Editing a nanobody against a kinesin light chain

The target is a kinesin light chain from Rotaria sp. Silwood2, possibly a single domain of it: MGADKLVETLNVFQQAVDMLERFPNHDDLGYYISYMGTVKDKMGHYDEALHLYQRAKEAKRAAGISDDHPDMAKSTRDIAYVYMKQARWDEAFNALQEVKNIQERILLPTHPDFARTLFTIGVVVRSQGHYDQAIEYMDRT

The starting binder is a nanobody, numbered sequentially along the chain shown: QVQLQESGGGLVQAGGSLRLSCAASGSYLYYYQMGWYRQAPGKQREFVAISQGEDLSYAGSVKGRFTISRDNAKNTVYLQMNSLEPEDTAVYYCNVRSMFRNYWGQGTQVTVSA

All structures and changes in binding described here are predicted by computation, and none has been measured.

The first step makes the edit F100P in the binder's CDR3 loop, and our calculations indicate that it is about neutral toward complex formation. F100 rests against target F13, whereas the proline lies against target Y31 and Y32. Its neighbors adjust. Binder R97 trades its salt bridge with target D28 for one with D71 and gains a hydrogen bond to Y31, while binder N102 shifts its hydrogen bond to the backbone of target D27. Farther off, binder K63 stops packing against target R105. The gains and losses seem to balance, which suggests that an aromatic ring is dispensable at position 100. The starting design remains the parent sequence, on which the next edit is made.

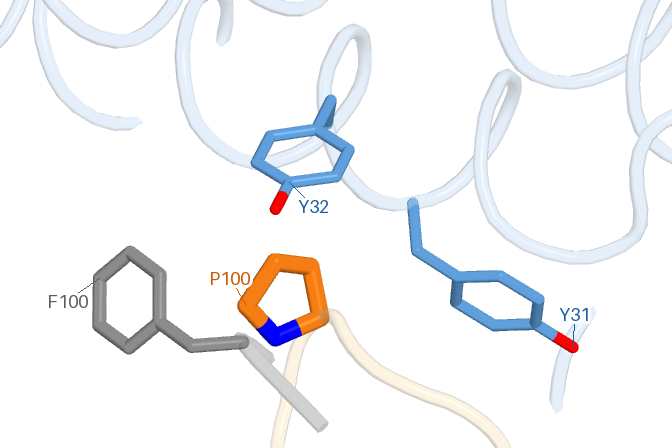
F100P is shown with the old side chain in gray, the new one in orange, and target Y31 and Y32 in blue. Only one of the repeated predictions is pictured each time, with dashes for its possible hydrogen bonds; the text counts only contacts that most of the models share.

Introduced into the parent sequence, the CDR2 edit L56F produces essentially no net change in predicted binding. The leucine only grazes target I106, L107 and H111, and the phenylalanine makes similarly faint contact with L107 and H111. A larger hydrophobic side chain generally helps when it has a surface to bury itself against, and this position appears too peripheral to offer one. L56 is retained.

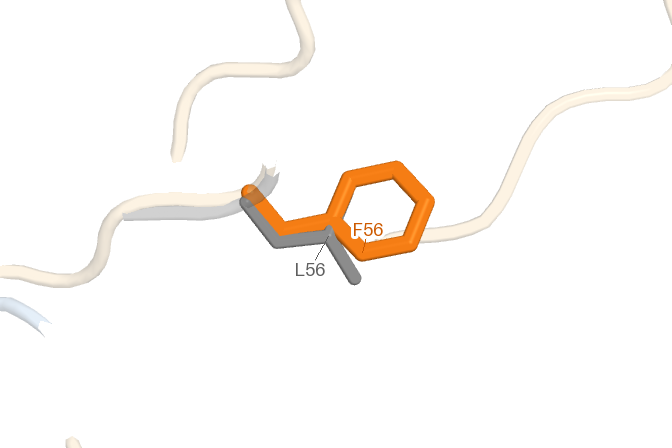
L56F is shown with no target residue near enough to be drawn.

In this model, the CDR3 edit M99D appears to leave the binder far worse at binding the target. The methionine lies against the rings of target F13 and Y35, but with aspartate in its place the binder cannot be placed reliably. One plausible reason is the cost of drawing a carboxylate out of water and setting it beside aromatic side chains, on a target face that already carries several acidic groups. The edit is dropped.

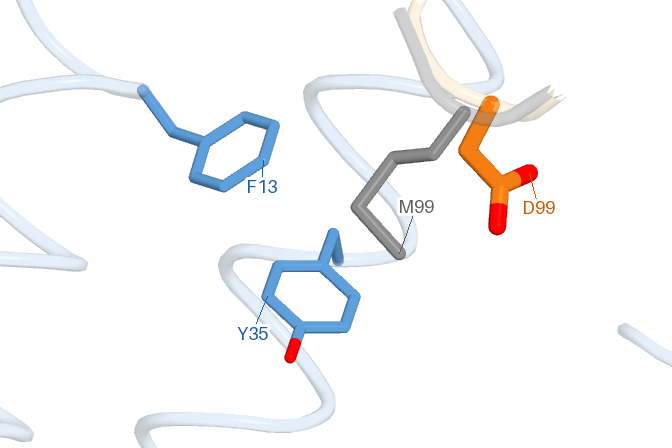
M99D is shown beside target F13 and Y35.

Judged against the parent sequence, the CDR3 edit N102S confers improved binding in the prediction. The asparagine forms a hydrogen bond with target D27. The shorter serine instead sits against D27 and uses its own backbone to bond with target D28, while binder R97 gains a hydrogen bond to the backbone of D27. The smaller side chain may let the loop settle more closely onto this acidic pair, so that main-chain groups can take part in recognition. The N102S variant becomes the parent sequence.

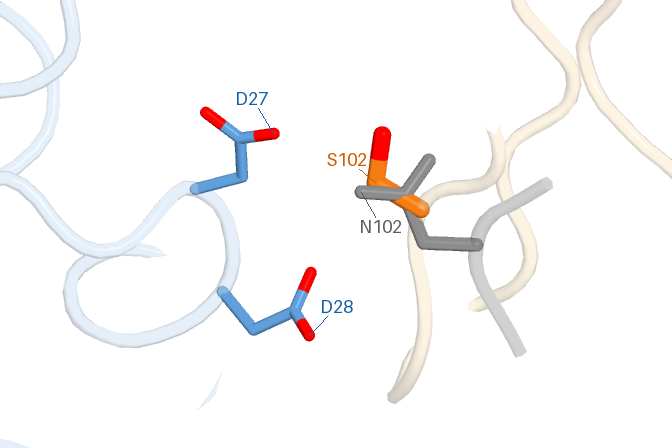
N102S is shown beside target D27 and D28.

The combination S57E/R101T/S102G is predicted to be strongly unfavorable for binding. In the parent sequence, S57 of CDR2 lies against target P70, R101 of CDR3 only brushes target D28, and S102 makes the contacts just described. The variant has no dependable binding arrangement from which to read new contacts. Glutamate brings bulk and negative charge to the neighborhood of target P70 and D68, and glycine may loosen CDR3, but the effects cannot be separated. None of the edits is kept.

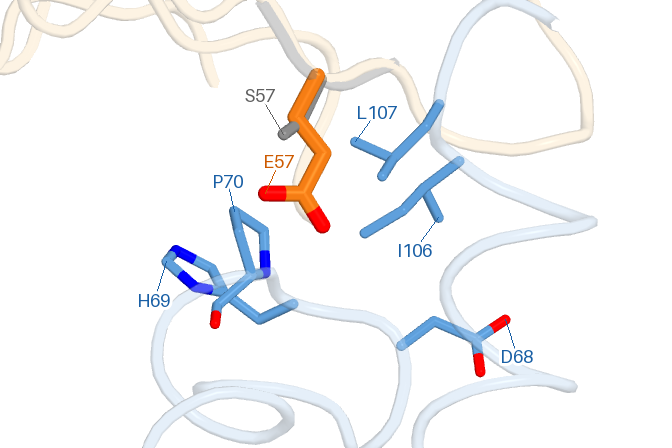
S57E is shown among target D68, H69, P70, I106 and L107.

The next step makes S57L/Y58W/R97F, which our calculations indicate greatly disfavors complex formation. All three original residues touch the target. S57 meets target P70, and its CDR2 neighbor Y58 pairs its backbone with that of target I106 while leaning on L108. In CDR3, R97 forms a salt bridge with target D28, bonds to the backbone of D27 and lies against Y31. With the larger or less polar replacements, the position of the binder becomes uncertain. Phenylalanine cannot reproduce the charge pairing of arginine, though crowding in CDR2 could also contribute. The parent sequence stands.

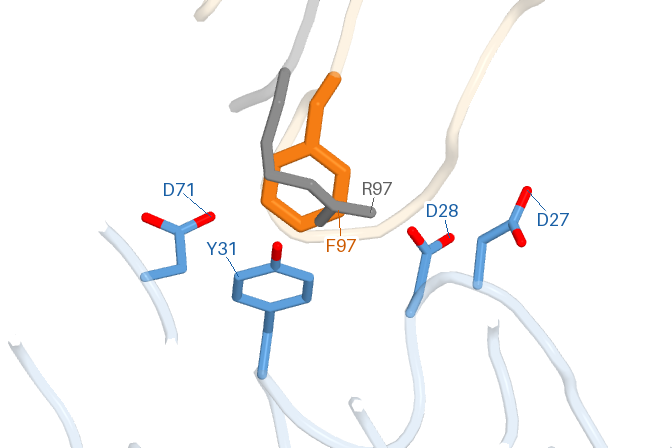
R97F is shown with target D27, D28, Y31 and D71.

Introduced into the parent sequence, the CDR1 edit Q33I produces a large loss in predicted binding. The glutamine forms a hydrogen bond with target D71, and the isoleucine variant yields no trustworthy complex. A branched hydrocarbon has no donor to offer a carboxylate and may shield it from water without compensation. Since this edit is made alone, it points to Q33 as an important polar contact, and the glutamine stays.

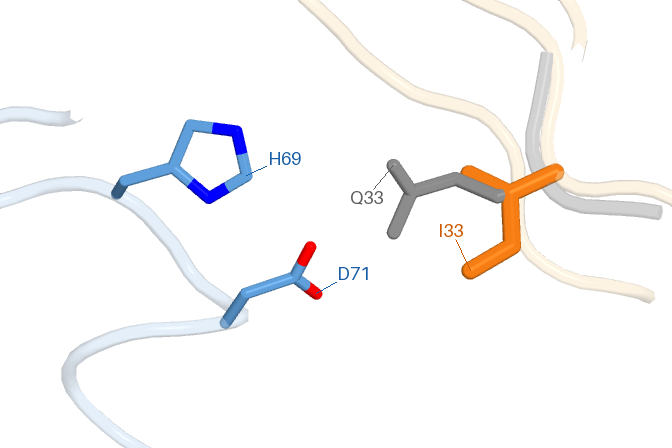
Q33I is shown beside target H69 and D71.

In this model, the CDR2 edit I50N appears to leave the binder much worse at binding. The isoleucine fits against target H69 and P70, which binder F47 also touches from the framework. The asparagine holds no lasting contact with the target, and the binder docks differently. The likely explanation is that the histidine and proline rings need a nonpolar partner here, and that a small amide, well solvated in water, cannot hold them in register. The edit is not carried forward.

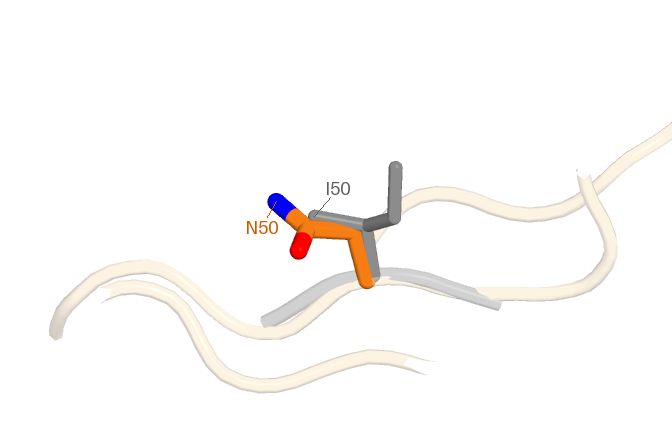
I50N is shown in close-up, without target residues.

Judged against the parent sequence, the CDR2 edit Y58V confers sharply diminished binding in the calculation. Valine preserves the main-chain hydrogen bond with target I106 but loses the contact that tyrosine makes with target L108. Nearby, framework residue K63 of the binder no longer lies against target R105 and I106. The backbone pairing therefore seems insufficient by itself, and a side chain long enough to reach L108 may steady this whole edge of the interface. Y58 is kept.

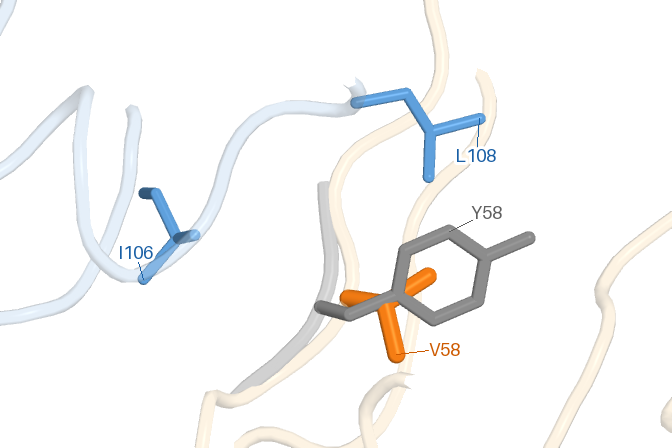
Y58V is shown beside target I106 and L108.

The CDR3 edit R101K is predicted to be roughly neutral for binding. Arginine and lysine each make only glancing contact with target D28. The exchange preserves a positive charge on a long, flexible side chain, and the guanidinium group apparently has no special role at this position. The parent sequence keeps R101.

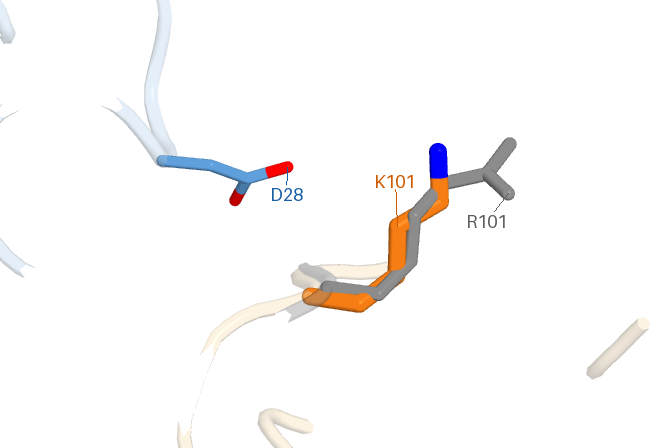
R101K is shown beside target D28.

For S57H/R97H/R101Y, our calculations indicate that complex formation is heavily disfavored. The edits replace the small residue against target P70, the arginine that engages target D27, D28 and Y31, and the arginine at the fringe of D28. No reliable docking emerges. Histidine is shorter than arginine and mostly uncharged at neutral pH, so CDR3 probably loses both positive charges beside an acidic patch. That could explain the result, although a ring at position 57 may carry its own cost. The edits are set aside.

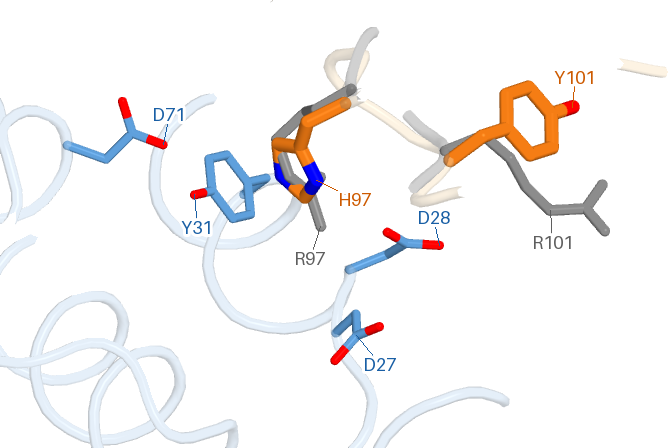
R97H and R101Y are shown with target D27, D28, Y31 and D71.

Introduced into the parent sequence, R97G/M99L/F100M produces a steep loss in computed binding. Before these CDR3 edits, M99 rests on target Y35, F100 on target F13 and Y32, and R97 reaches the acidic pair. Afterward, the model cannot settle on a placement for the binder. Leucine and methionine preserve hydrophobic character, whereas glycine removes the charged side chain entirely. R97G is thus the natural suspect, though this step does not isolate it. The parent sequence is unchanged.

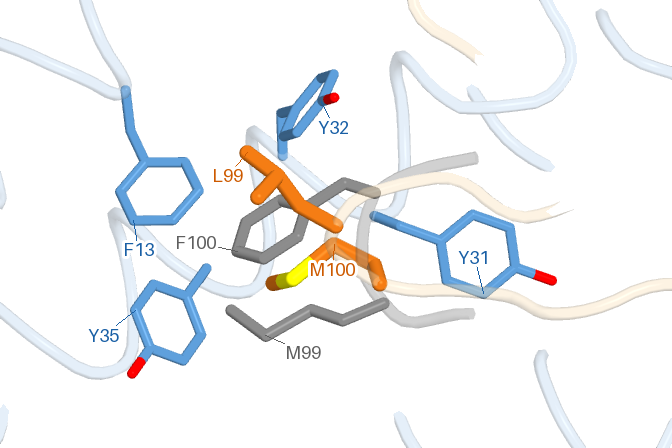
M99L and F100M are shown with target F13, Y31, Y32 and Y35.

In this model, R97Q on its own appears to leave the binder far worse at binding the target. Glutamine can donate hydrogen bonds, but it lacks the charge that pairs with target D28 and has less length to lay against Y31 or extend toward the backbone of D27. Again no credible complex forms in the prediction. Polarity alone seems inadequate at this position, and the loss of arginine may have been enough to undermine the earlier combinations that replaced it. R97 stays.

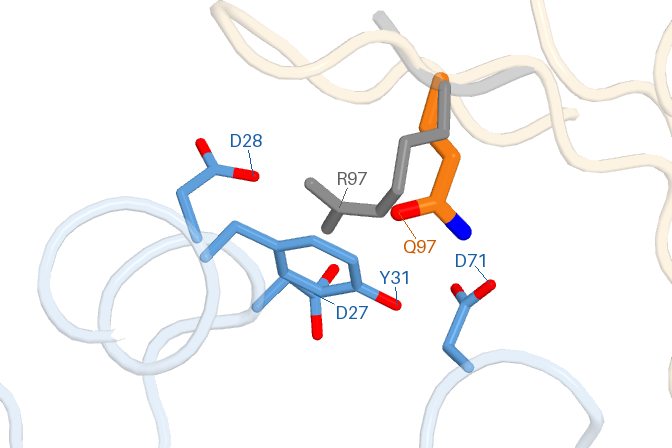
R97Q is shown with target D27, D28, Y31 and D71.

Judged against the parent sequence, Q52E/M99G/F100G confers improved binding in the prediction. In CDR2, Q52 has no persistent partner, whereas E52 forms a salt bridge with target K74, despite lying near the like charge of D71. In CDR3, G99 replaces side-chain packing on target Y35 with a hydrogen bond from its backbone. G100 gives up the ring's contacts with target F13 and Y32 and merely skims D28, Y31, Y32 and Y35. Binder S102 gains a further hydrogen bond to target D28, and binder W104 settles against target D27. In exchange, binder K63 loses its packing on target R105, and binder R97 its bond to the D27 backbone.

The new charge pair may supply the gain, or the glycines may allow a better fit of the loop, and no variant distinguishes these possibilities. All three edits enter the parent sequence.

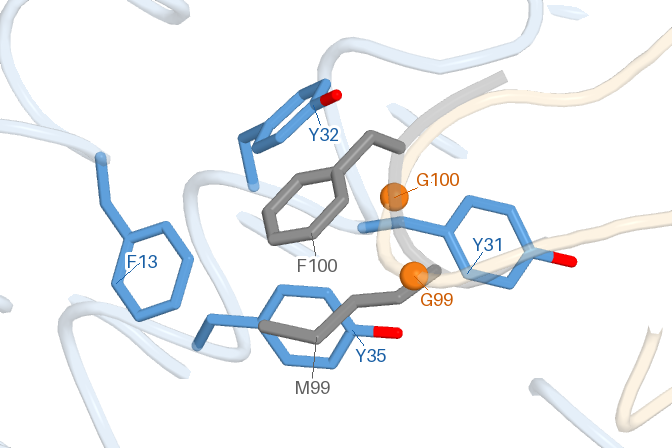
M99G and F100G are shown with target F13, Y31, Y32 and Y35.

The CDR3 combination G100Y/R101N/S102K is predicted to be highly unfavorable for binding. The tyrosine does gain packing, against target F13, Y32 and Y35. However, N101 loses the arginine's faint contact with the target, and K102 lies against target D27 without the hydrogen bonds that serine makes to D28. Salt bridges from binder R45 to target D27 and from binder R97 to target D28 disappear, as does the packing of binder W104 on D27. Added aromatic contact apparently cannot repay the disruption of this polar network, although the damage cannot be assigned to one edit. The edits are discarded.

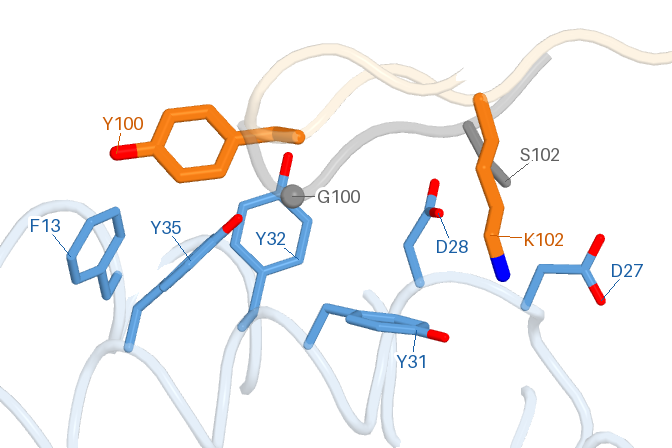
G100Y and S102K are shown with target F13, D27, D28, Y31, Y32 and Y35.

The best design overall carries Q52E/M99G/F100G/N102S, has a confidently modelled interface, and is predicted to bind far better than the starting nanobody: QVQLQESGGGLVQAGGSLRLSCAASGSYLYYYQMGWYRQAPGKQREFVAISEGEDLSYAGSVKGRFTISRDNAKNTVYLQMNSLEPEDTAVYYCNVRSGGRSYWGQGTQVTVSA

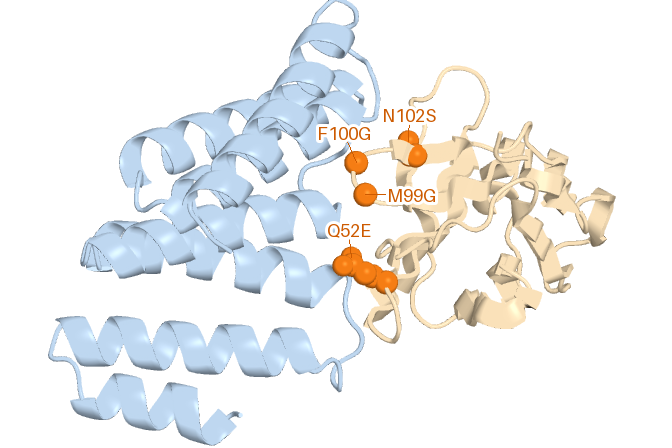
The whole final complex is shown with the target in pale blue, the binder in pale orange, and the side chains that differ from the start as orange spheres.

The predictions favor a binder that surrounds target D27 and D28 with positive charge and hydrogen bonds. Position 97 calls for arginine, and position 102 does better with a small serine than with asparagine, supported by framework residues R45 and W104. Around target H69 and P70, the favored surface is nonpolar, with isoleucine at binder position 50 alongside F47. Polar partners border it: binder Y37 bonds to target H69, binder Q33 to target D71, and binder E52 pairs with target K74. Along the target stretch from E104 to L108, the models favor tyrosine at binder position 58 for both backbone pairing and side-chain reach, while binder K63 bonds to the target's main chain.

Large hydrophobic side chains appear unnecessary at binder positions 99 and 100, where glycines are favored at least in company with E52, and positions 56 and 101 tolerate the conservative exchanges tried. The predictions argue against removing the charge at 97, placing aspartate at 99, making 33 hydrophobic, making 50 polar or shortening 58. Keeping serine at 57 is prudent, though larger residues there appear only in combination with other edits. Extra packing on the target's aromatic patch is not favored when it comes at the expense of the bonds to D27 and D28.